An arginine in a loop of L-rhamnose mutarotase is the most distinctive residue of this binding site: it places a positive charge beside a hydrophobic patch rich in phenylalanine. We follow a series of nanobody variants against this target. All structures and outcomes are predictions from a model, and none has been checked in the laboratory.

Target sequence: MQRVAFQLCIKEGCEQAYDEAHRRVWPELISELRAAGVVEYSIFRRNQDLFLYMEVLSFDSFLQYLDESEVDRRWQQEMADLFVQVPSLRSGERFAMMNEVFHMSGQKTSTTDQERTNERMSSNGS

Starting nanobody: EVQLVESGGGLVQPGRSLTLSCAASGFTSDDYEIGWYRQAPGKQRELVAAINDVDTYYADSVKGRFTISRDNAKNSIYLQMNSLRPEDTALYYCAATLGGNPFLRYWGQGTQVTVSS

In silico complex, binder last:
Amino acid sequence: MQRVAFQLCIKEGCEQAYDEAHRRVWPELISELRAAGVVEYSIFRRNQDLFLYMEVLSFDSFLQYLDESEVDRRWQQEMADLFVQVPSLRSGERFAMMNEVFHMSGQKTSTTDQERTNERMSSNGS
Amino acid sequence: EVQLVESGGGLVQPGRSLTLSCAASGFTSDDYEIGWYRQAPGKQRELVAAINDVDTYYADSVKGRFTISRDNAKNSIYLQMNSLRPEDTALYYCAATLGGNPFLRYWGQGTQVTVSS
């Protein structure tokens, strides 16, 4: 299991188109992502900046799978006009990868921990 | 349609040189990175050298021996390979990433380089 994060950048004025496309991601593409080993996948946007986070069995295998996926190629071709290169991308980098500088896992080792977690979520939901 | 066509591979003796060419067509932007990859039998494909508008990259195993260059007028990328060694034997691929979307990558069909006595 790997945690992976990277940046993308969209063109000014493409924010609504980007968001709308991701409200209705093709069920076919979701199936391909699962088959490629993706367990969790979130995309965050602030203006033109995208921050993508995934938990995946193997990022290298995921990329090899998607390089051969007709479904992913069709999706990415529909999205292609929305992007500009991330300014910080260096030569030889396929992805503008982000370093993980901190990680804290939830622990579900006892009933007490589970109860405390539920109480915290209830308090924050107010 | 994006197309990448490699040429210049062949059989050469150790210590000799080859120049690989990658002719690229169908690009509508100059915001792309083109790289040379190689795959030896039974191994995974590895990045050898890459070039974009800002910088170049070389794998440690080829630094000082290989030079990547770009001719924007011809939409071509070249790999000058000097002091070739038997371990440089591989199928060499050109690849391009377009439009700031790293999931859109195009591959050529490859050109074989064999370094042998």
């Amino acid at each position: 299991m790997q945690r992976v994060a990277f940046q993308l950048c969209i063109k000014e004025g493409c924010e609504q188109a980007y968001d709308e496309a991701h409200r209705r991601v093709w069920p076919e593409l979701i199936s391909e992502l699962r088959a490629a080993g993706v367990v969790e996948y979130s995309i965050f946007r602030r203006n033109q900046d995208l921050f993508l986070y995934m938990e995946v069995l193997s990022f290298d295998s995921f990329l090899q799978y998607l390089d051969e996926s007709e479904v992913d190629r069709r999706w990415q071709q529909e999205m292609a006009d929305l992007f500009v290169q991330v300014p910080s991308l260096r030569s030889g980098e396929r992805f503008a990868m982000m370093n993980e500088v901190f990680h804290m896992s939830g622990q579900k080792t006892s009933t007490t921990d589970q109860e405390r977690t539920n109480e915290r979520m209830s308090s924050n939901g107010s | 349609e994006v197309q990448l066509v490699e040429s210049g591979g062949g059989l050469v003796q150790p210590g000799r040189s080859l120049t690989l060419s990658c002719a690229a067509s169908g690009f509508t932007s100059d915001d792309y990175e083109i790289g040379w990859y190689r795959q030896a039998p039974g191994k995974q494909r590895e990045l050898v050298a890459a070039i974009n508008d800002v910088d170049t990259y070389y794998a440690d195993s080829v630094k000082g021996r290989f030079t990547i260059s770009r001719d924007n007028a011809k939409n071509s990328i070249y790999l000058q390979m000097n002091s070739l060694r038997p371990e440089d034997t591989a199928l060499y691929y050109c690849a391009a990433t377009l439009g700031g979307n790293p999931f859109l990558r195009y591959w050529g069909q490859g050109t074989q380089v064999t370094v042998s006595s």

Numbering runs sequentially along each chain, without an antibody scheme. The arginine is target R94. From the binder's CDR3 loop, P102 and R105 lie against it, while F103 sits among target F6, F62, L66, Q76 and F95. Binder E33, L47, D55 and Y57 meet the target loop at S91 and G92.

Each variant is made from, and compared with, the reference: the best design so far, initially the starting nanobody. Mutations are always in the binder.

## Variant 1: position 57

The mutation is Y to R at position 57 in CDR2, where the tyrosine rests on target S91 and G92. The variant is a poorer predicted binder and is set aside. It has no reliable modelled placement, so we can only infer that a flat ring suits this loop better than a flexible, charged chain.

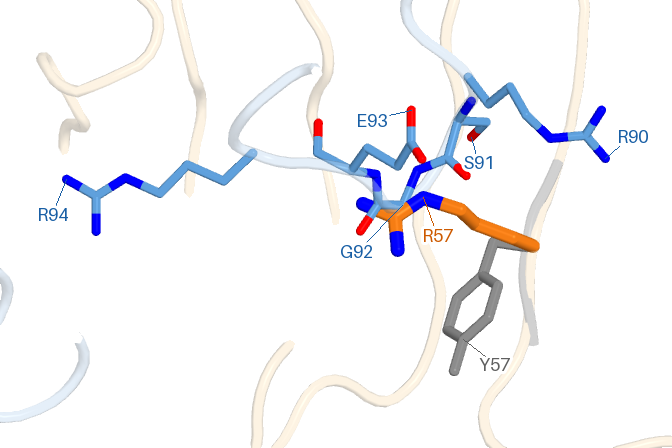
Y to R at position 57, overlaid on the reference pose near target S91 and G92, with the old side chain gray, the new one orange and target residues blue. These views use one predicted model apiece and draw its polar contacts as dashes; the text follows the consensus of the predictions, so the two can differ.

## Variant 2: positions 101 and 105

This variant combines N to S at position 101 with R to G at position 105. N101 hydrogen-bonds to target Q76 and touches F83; R105 lies against target R94, and its backbone bonds to R73. The calculation strongly disfavors the pair and gives no dependable pose. Both shorter residues may give up useful contacts, but their effects cannot be separated.

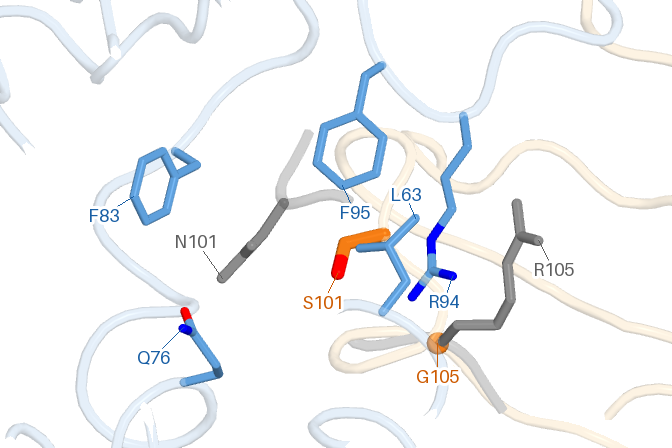
N to S at position 101 and R to G at position 105, overlaid on the reference pose near target Q76, F83 and R94.

## Variant 3: position 102

P to D at position 102 replaces a proline that contacts target L8, R94 and F95 and makes a backbone hydrogen bond to R94. The result is a far poorer predicted binder, with an uncertain pose. Aspartate is probably costly to bury beside hydrophobic residues, even with an arginine nearby, and it lacks proline's restraint on the backbone.

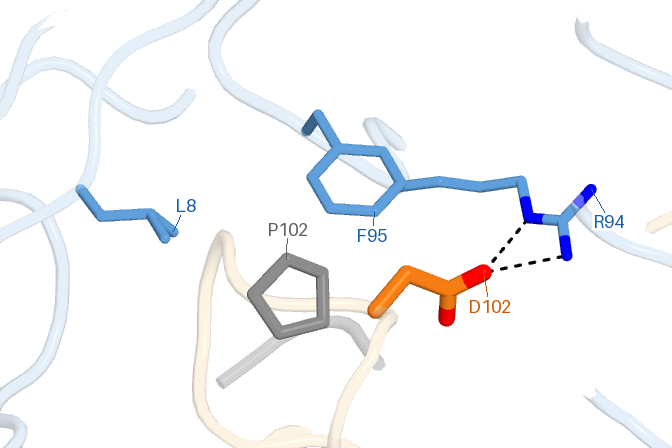
P to D at position 102, with target L8, R94 and F95.

## Variant 4: positions 102 and 106

Here P to A at position 102 accompanies Y to D at position 106. The proline sits against target L8, R94 and F95, while the CDR3 tyrosine only grazes target R73 and Q77. This variant is heavily disfavored by the calculation and cannot be placed with confidence. Losing the proline ring may matter even when the replacement is nonpolar, though the new aspartate could also be responsible.

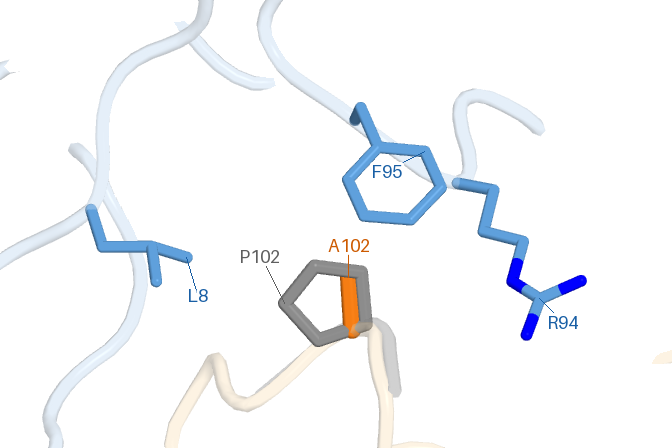
P to A at position 102, with target L8, R94 and F95.

## Variant 5: position 31

In CDR1, D to N at position 31 removes the charge from a residue with no consistent target contact. Predicted binding is essentially unchanged, and the reference stays. The asparagine merely brushes target Q85, which suggests a position too peripheral for this change to count.

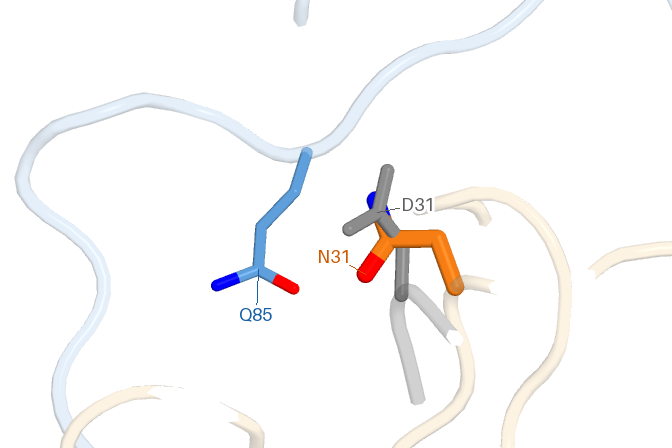
D to N at position 31, with target Q85.

## Variant 6: position 102

P to F at position 102 puts an aromatic side chain where proline meets target L8, R94 and F95. The variant is a much poorer predicted binder. No trustworthy pose emerges, but hydrophobicity alone seems insufficient: proline's compact, rigid shape is probably what fits.

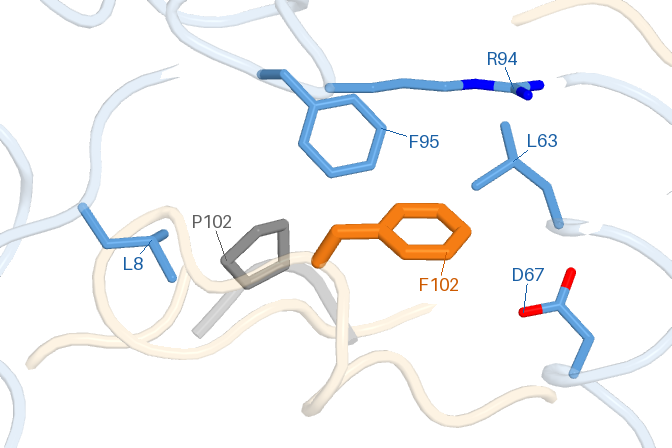
P to F at position 102, with target L8, L63, D67, R94 and F95.

## Variant 7: positions 57 and 100

Y to N at position 57 comes with G to R at position 100. The tyrosine covers target S91 and G92; the CDR3 glycine scarcely reaches target L8, F83, V84 and Q85. The calculation favors this variant, which becomes the reference.

N57 keeps the loop contacts, while R100 lies along target F83, V84 and Q85 and hydrogen-bonds to Q85. Binder W107 gains a hydrogen bond to target D67, and binder L104 loses target Q77. The added surface at position 100 is a plausible reason, although neither mutation is tested alone.

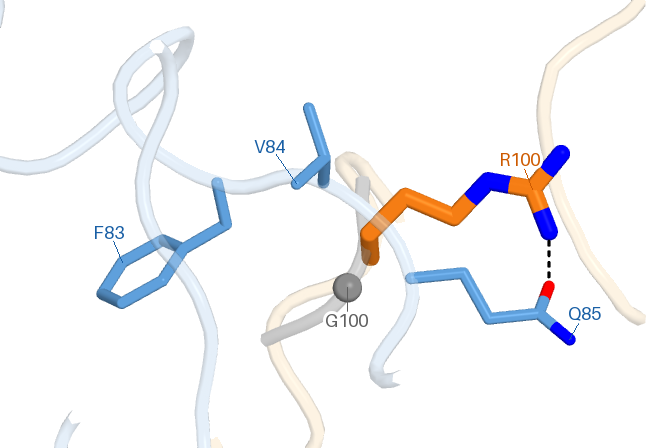
G to R at position 100, with target F83, V84 and Q85.

## Variant 8: position 105

R to W at position 105 replaces an arginine that now touches target D67 as well as the similarly charged R94, with a backbone bond to R73. A far poorer predicted binder results. Tryptophan retains the R73 and R94 contacts but loses D67, and binder R100 leaves target F83. New hydrogen bonds from binder E33 do not compensate. Attraction to D67 may outweigh arginine's repulsion from R94.

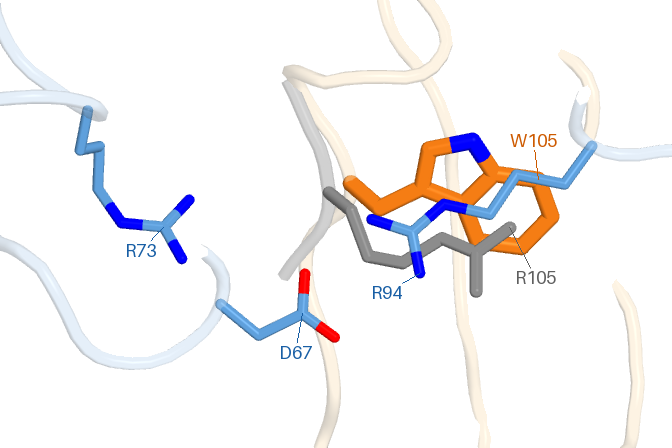
R to W at position 105, with target D67, R73 and R94.

## Variant 9: positions 99 and 100

The mutations are G to L at position 99 and R to K at position 100. G99 has only glancing contact with target F83, whereas R100 spans target F83, V84 and Q85. This is a better predicted binder, and both mutations carry forward.

L99 now rests on target Q85. K100 touches target A80, F83 and V84, hydrogen-bonds to the A80 backbone and forms a salt bridge with D81. Binder L104 also picks up target R73 and Q77, though some contact with the S91 loop is lost. The pair seems to divide the work, with leucine covering Q85 and lysine reaching an opposite charge.

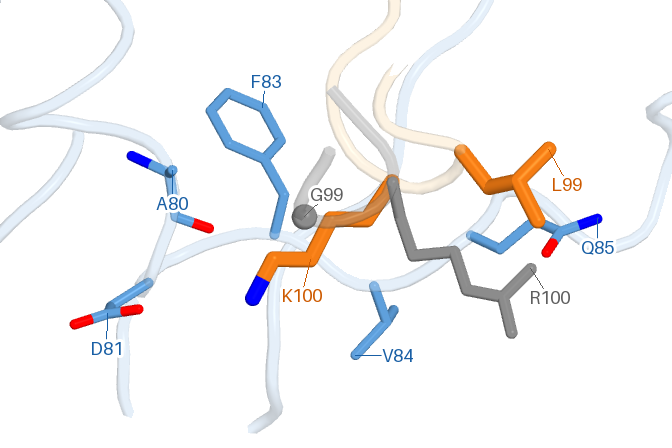
G to L at position 99 and R to K at position 100, with target A80, D81, F83, V84 and Q85.

## Variant 10: positions 100 and 105

K to M at position 100 is paired with R to E at position 105. The lysine bridges to target D81, and the arginine contacts target D67 and R94. The calculation strongly disfavors the variant and leaves its pose unresolved. A likely cause is the removal of positive charge beside both target aspartates.

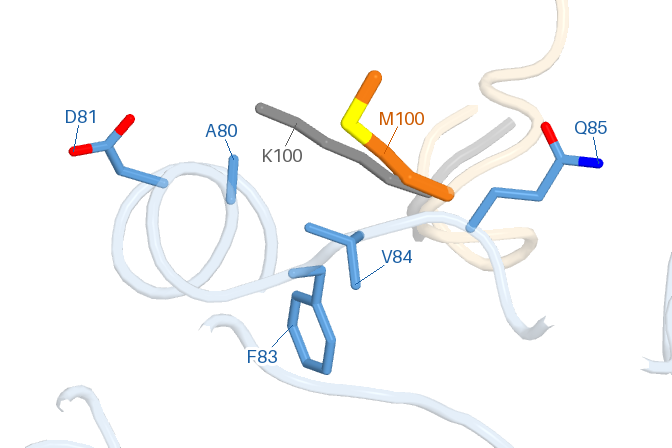
K to M at position 100, with target A80, D81, F83, V84 and Q85.

## Variant 11: positions 55 and 105

D to Y at position 55 changes a CDR2 residue that hydrogen-bonds to target S91, and R to E at position 105 reverses the charge beside target D67 and R94. Together they give a much poorer predicted binder.

Y55 contacts target S91 and G92 and bonds to the G92 backbone. E105 forms a salt bridge with target R94 but sits near the negative D67, and binder K100 loses its bridge to target D81. The unfavorable changes may dominate: a new salt bridge must be judged with all its neighbors.

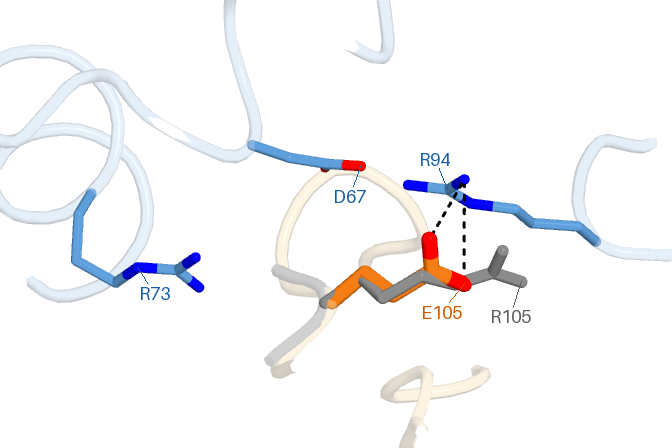
R to E at position 105, with target D67, R73 and R94.

## Variant 12: position 57

N to Y at position 57 restores the starting residue where asparagine now touches only target G92. The variant is favored by the calculation and becomes the reference. Tyrosine covers both target S91 and G92, binder L47 regains G92, and binder E33 and N52 hydrogen-bond to the same loop. The ring probably helps seat this loop, consistent with its advantage over arginine too.

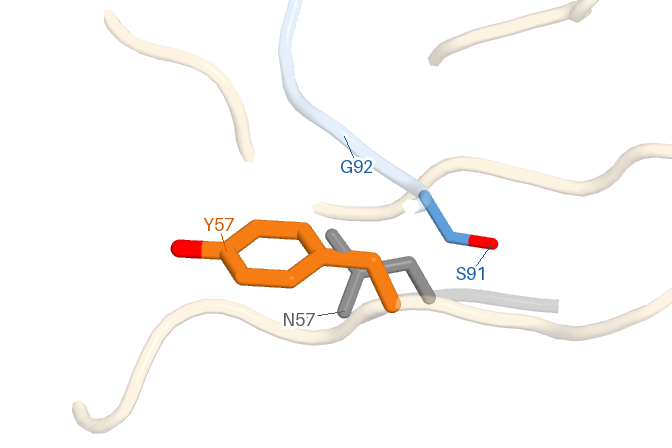
N to Y at position 57, with target S91 and G92.

## Variant 13: positions 101 and 106

Consider N to R at position 101 with Y to G at position 106. N101 hydrogen-bonds to the side chain and backbone of target Q76 and touches F83. Y106 now leans on target R73 and hydrogen-bonds to Q77. The combination is a far poorer predicted binder.

R101 keeps its contacts except the backbone bond, G106 makes no lasting contact, and binder K100 loses its salt bridge. Either mutation could loosen the hold on the target helix.

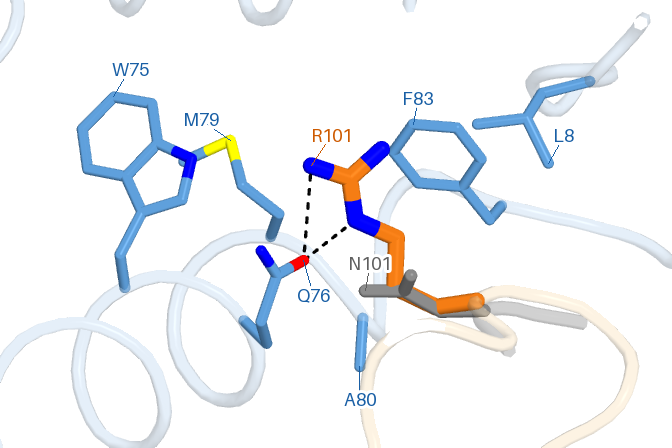
N to R at position 101, with target W75, Q76, M79, A80 and F83.

## Variant 14: position 106

Y to L at position 106 changes only the tyrosine that meets target R73 and Q77. The calculation disfavors it. Leucine hardly reaches R73 and cannot hydrogen-bond to Q77 through its side chain. Although binder F103 gains target L63, tyrosine's reach and hydroxyl appear more useful.

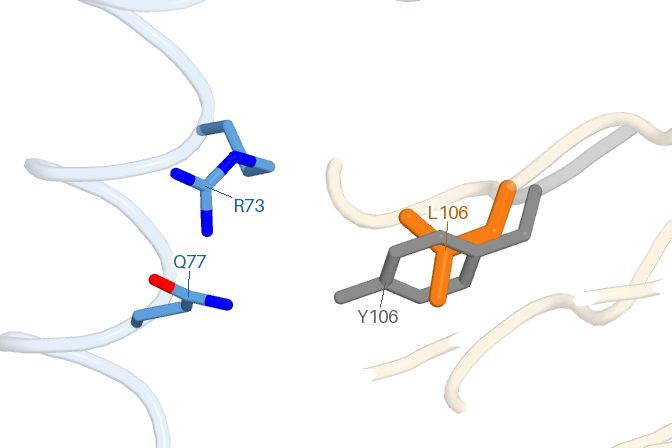
Y to L at position 106, with target R73 and Q77.

## Variant 15: positions 56 and 102

T to L at position 56 alters a CDR2 residue that skims target S91, while P to W at position 102 replaces the proline against target R94 and F95. The variant is a much poorer predicted binder, without a credible pose. The other proline substitutions point to position 102, though the leucine may contribute.

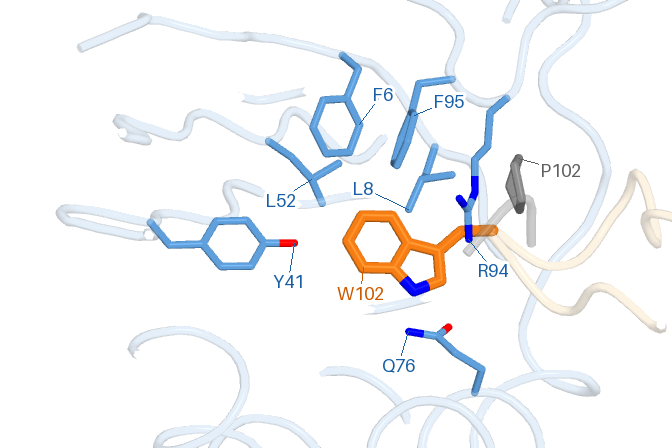
P to W at position 102, with target F6, L8, Y41, R94 and F95.

## Variant 16: position 99

L to G at position 99 removes the side chain resting on target Q85. This reversion is disfavored by the calculation, so leucine stays. Glycine only brushes target A80 and F83, binder K100 trades target A80 for Q85, and binder E33 and N52 lose their hydrogen bonds to the target. Leucine thus contributes in its own right, perhaps partly by positioning the lysine.

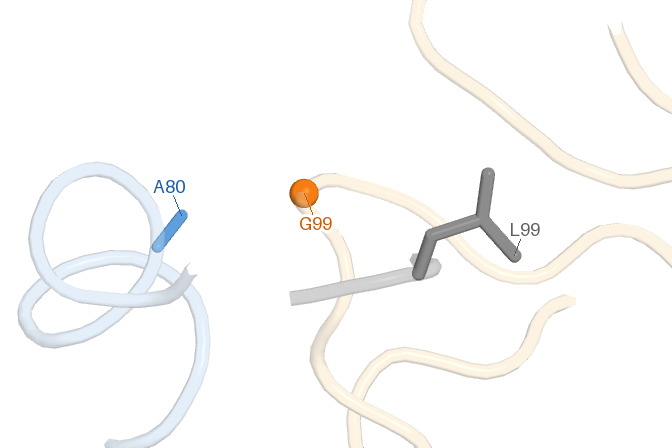
L to G at position 99 near target A80, with the reference binder overlaid on the new pose.

## Variant 17: positions 55 and 102

D to K at position 55 joins P to D at position 102. D55 now makes only faint contact with target S91; P102 lies against target R94 and F95. The calculation strongly disfavors the pair and finds no convincing placement. Aspartate at 102 is already damaging alone in variant 3, so this says little about the lysine.

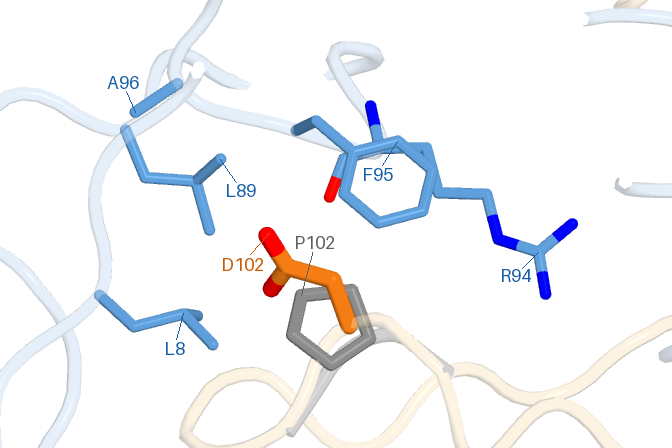
P to D at position 102, with target L8, L89, R94 and F95.

## Variant 18: positions 97 and 104

Within CDR3, T to Y at position 97 accompanies L to Q at position 104. The threonine just reaches target R94, and the leucine lies across target R73, Q76 and Q77. The outcome is a far poorer predicted binder, and the reference stands.

Y97 presses against target R94, but Q104 retains only target Q76, and binder E33, L47 and N52 lose their loop contacts. Reduced helix coverage, crowding by the tyrosine, or both could explain the result.

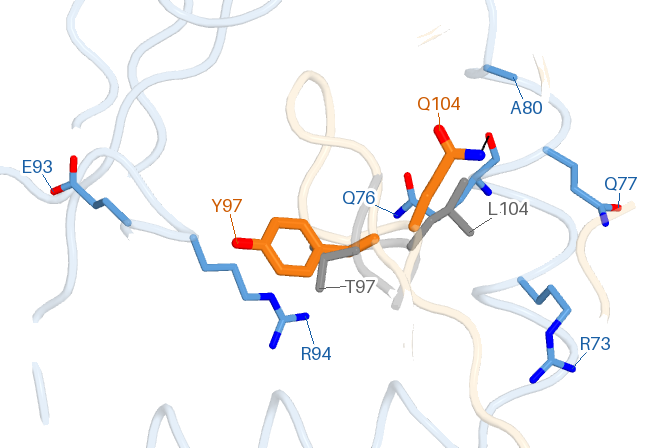
T to Y at position 97 and L to Q at position 104, with target R73, Q76, Q77 and R94.

## The design and its site

The best design is variant 12: EVQLVESGGGLVQPGRSLTLSCAASGFTSDDYEIGWYRQAPGKQRELVAAINDVDTYYADSVKGRFTISRDNAKNSIYLQMNSLRPEDTALYYCAATLLKNPFLRYWGQGTQVTVSS

It is a far better predicted binder than the start, with a confidently modelled interface, yet differs only by G to L at position 99 and G to K at position 100.

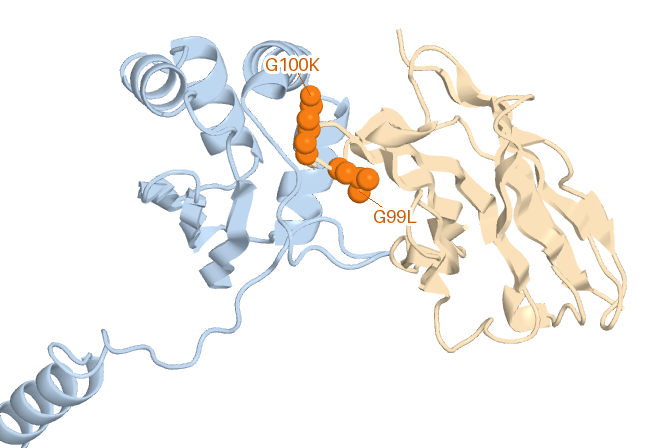
The whole final complex, with the target pale blue, the binder pale orange and side chains that differ from the start as orange spheres.

The predictions favor an interface carried mainly by CDR3. At its center are a compact proline at binder position 102, against target R94 and F95, and binder F103 in the hydrophobic patch, although F103 is never varied. Along the target helix from R73 to Q77, the favored design offers a hydrogen-bonding asparagine at 101, a nonpolar leucine at 104 and a tyrosine at 106; of these, only the tyrosine is tested alone.

Around this center, the predictions favor leucine at 99 against target Q85, lysine at 100 toward target D81, and arginine at 105 near target D67 and R94. Binder W107 also engages D67. A tyrosine ring at 57 covers target S91 and G92, supported by binder E33, L47 and N52.

The calculations argue against replacing P102, putting an acid or tryptophan at 105, exchanging the tyrosine at 57 or 106 for the nonaromatic residues tried, and leaving glycines at 99 and 100, where side chains can reach the target.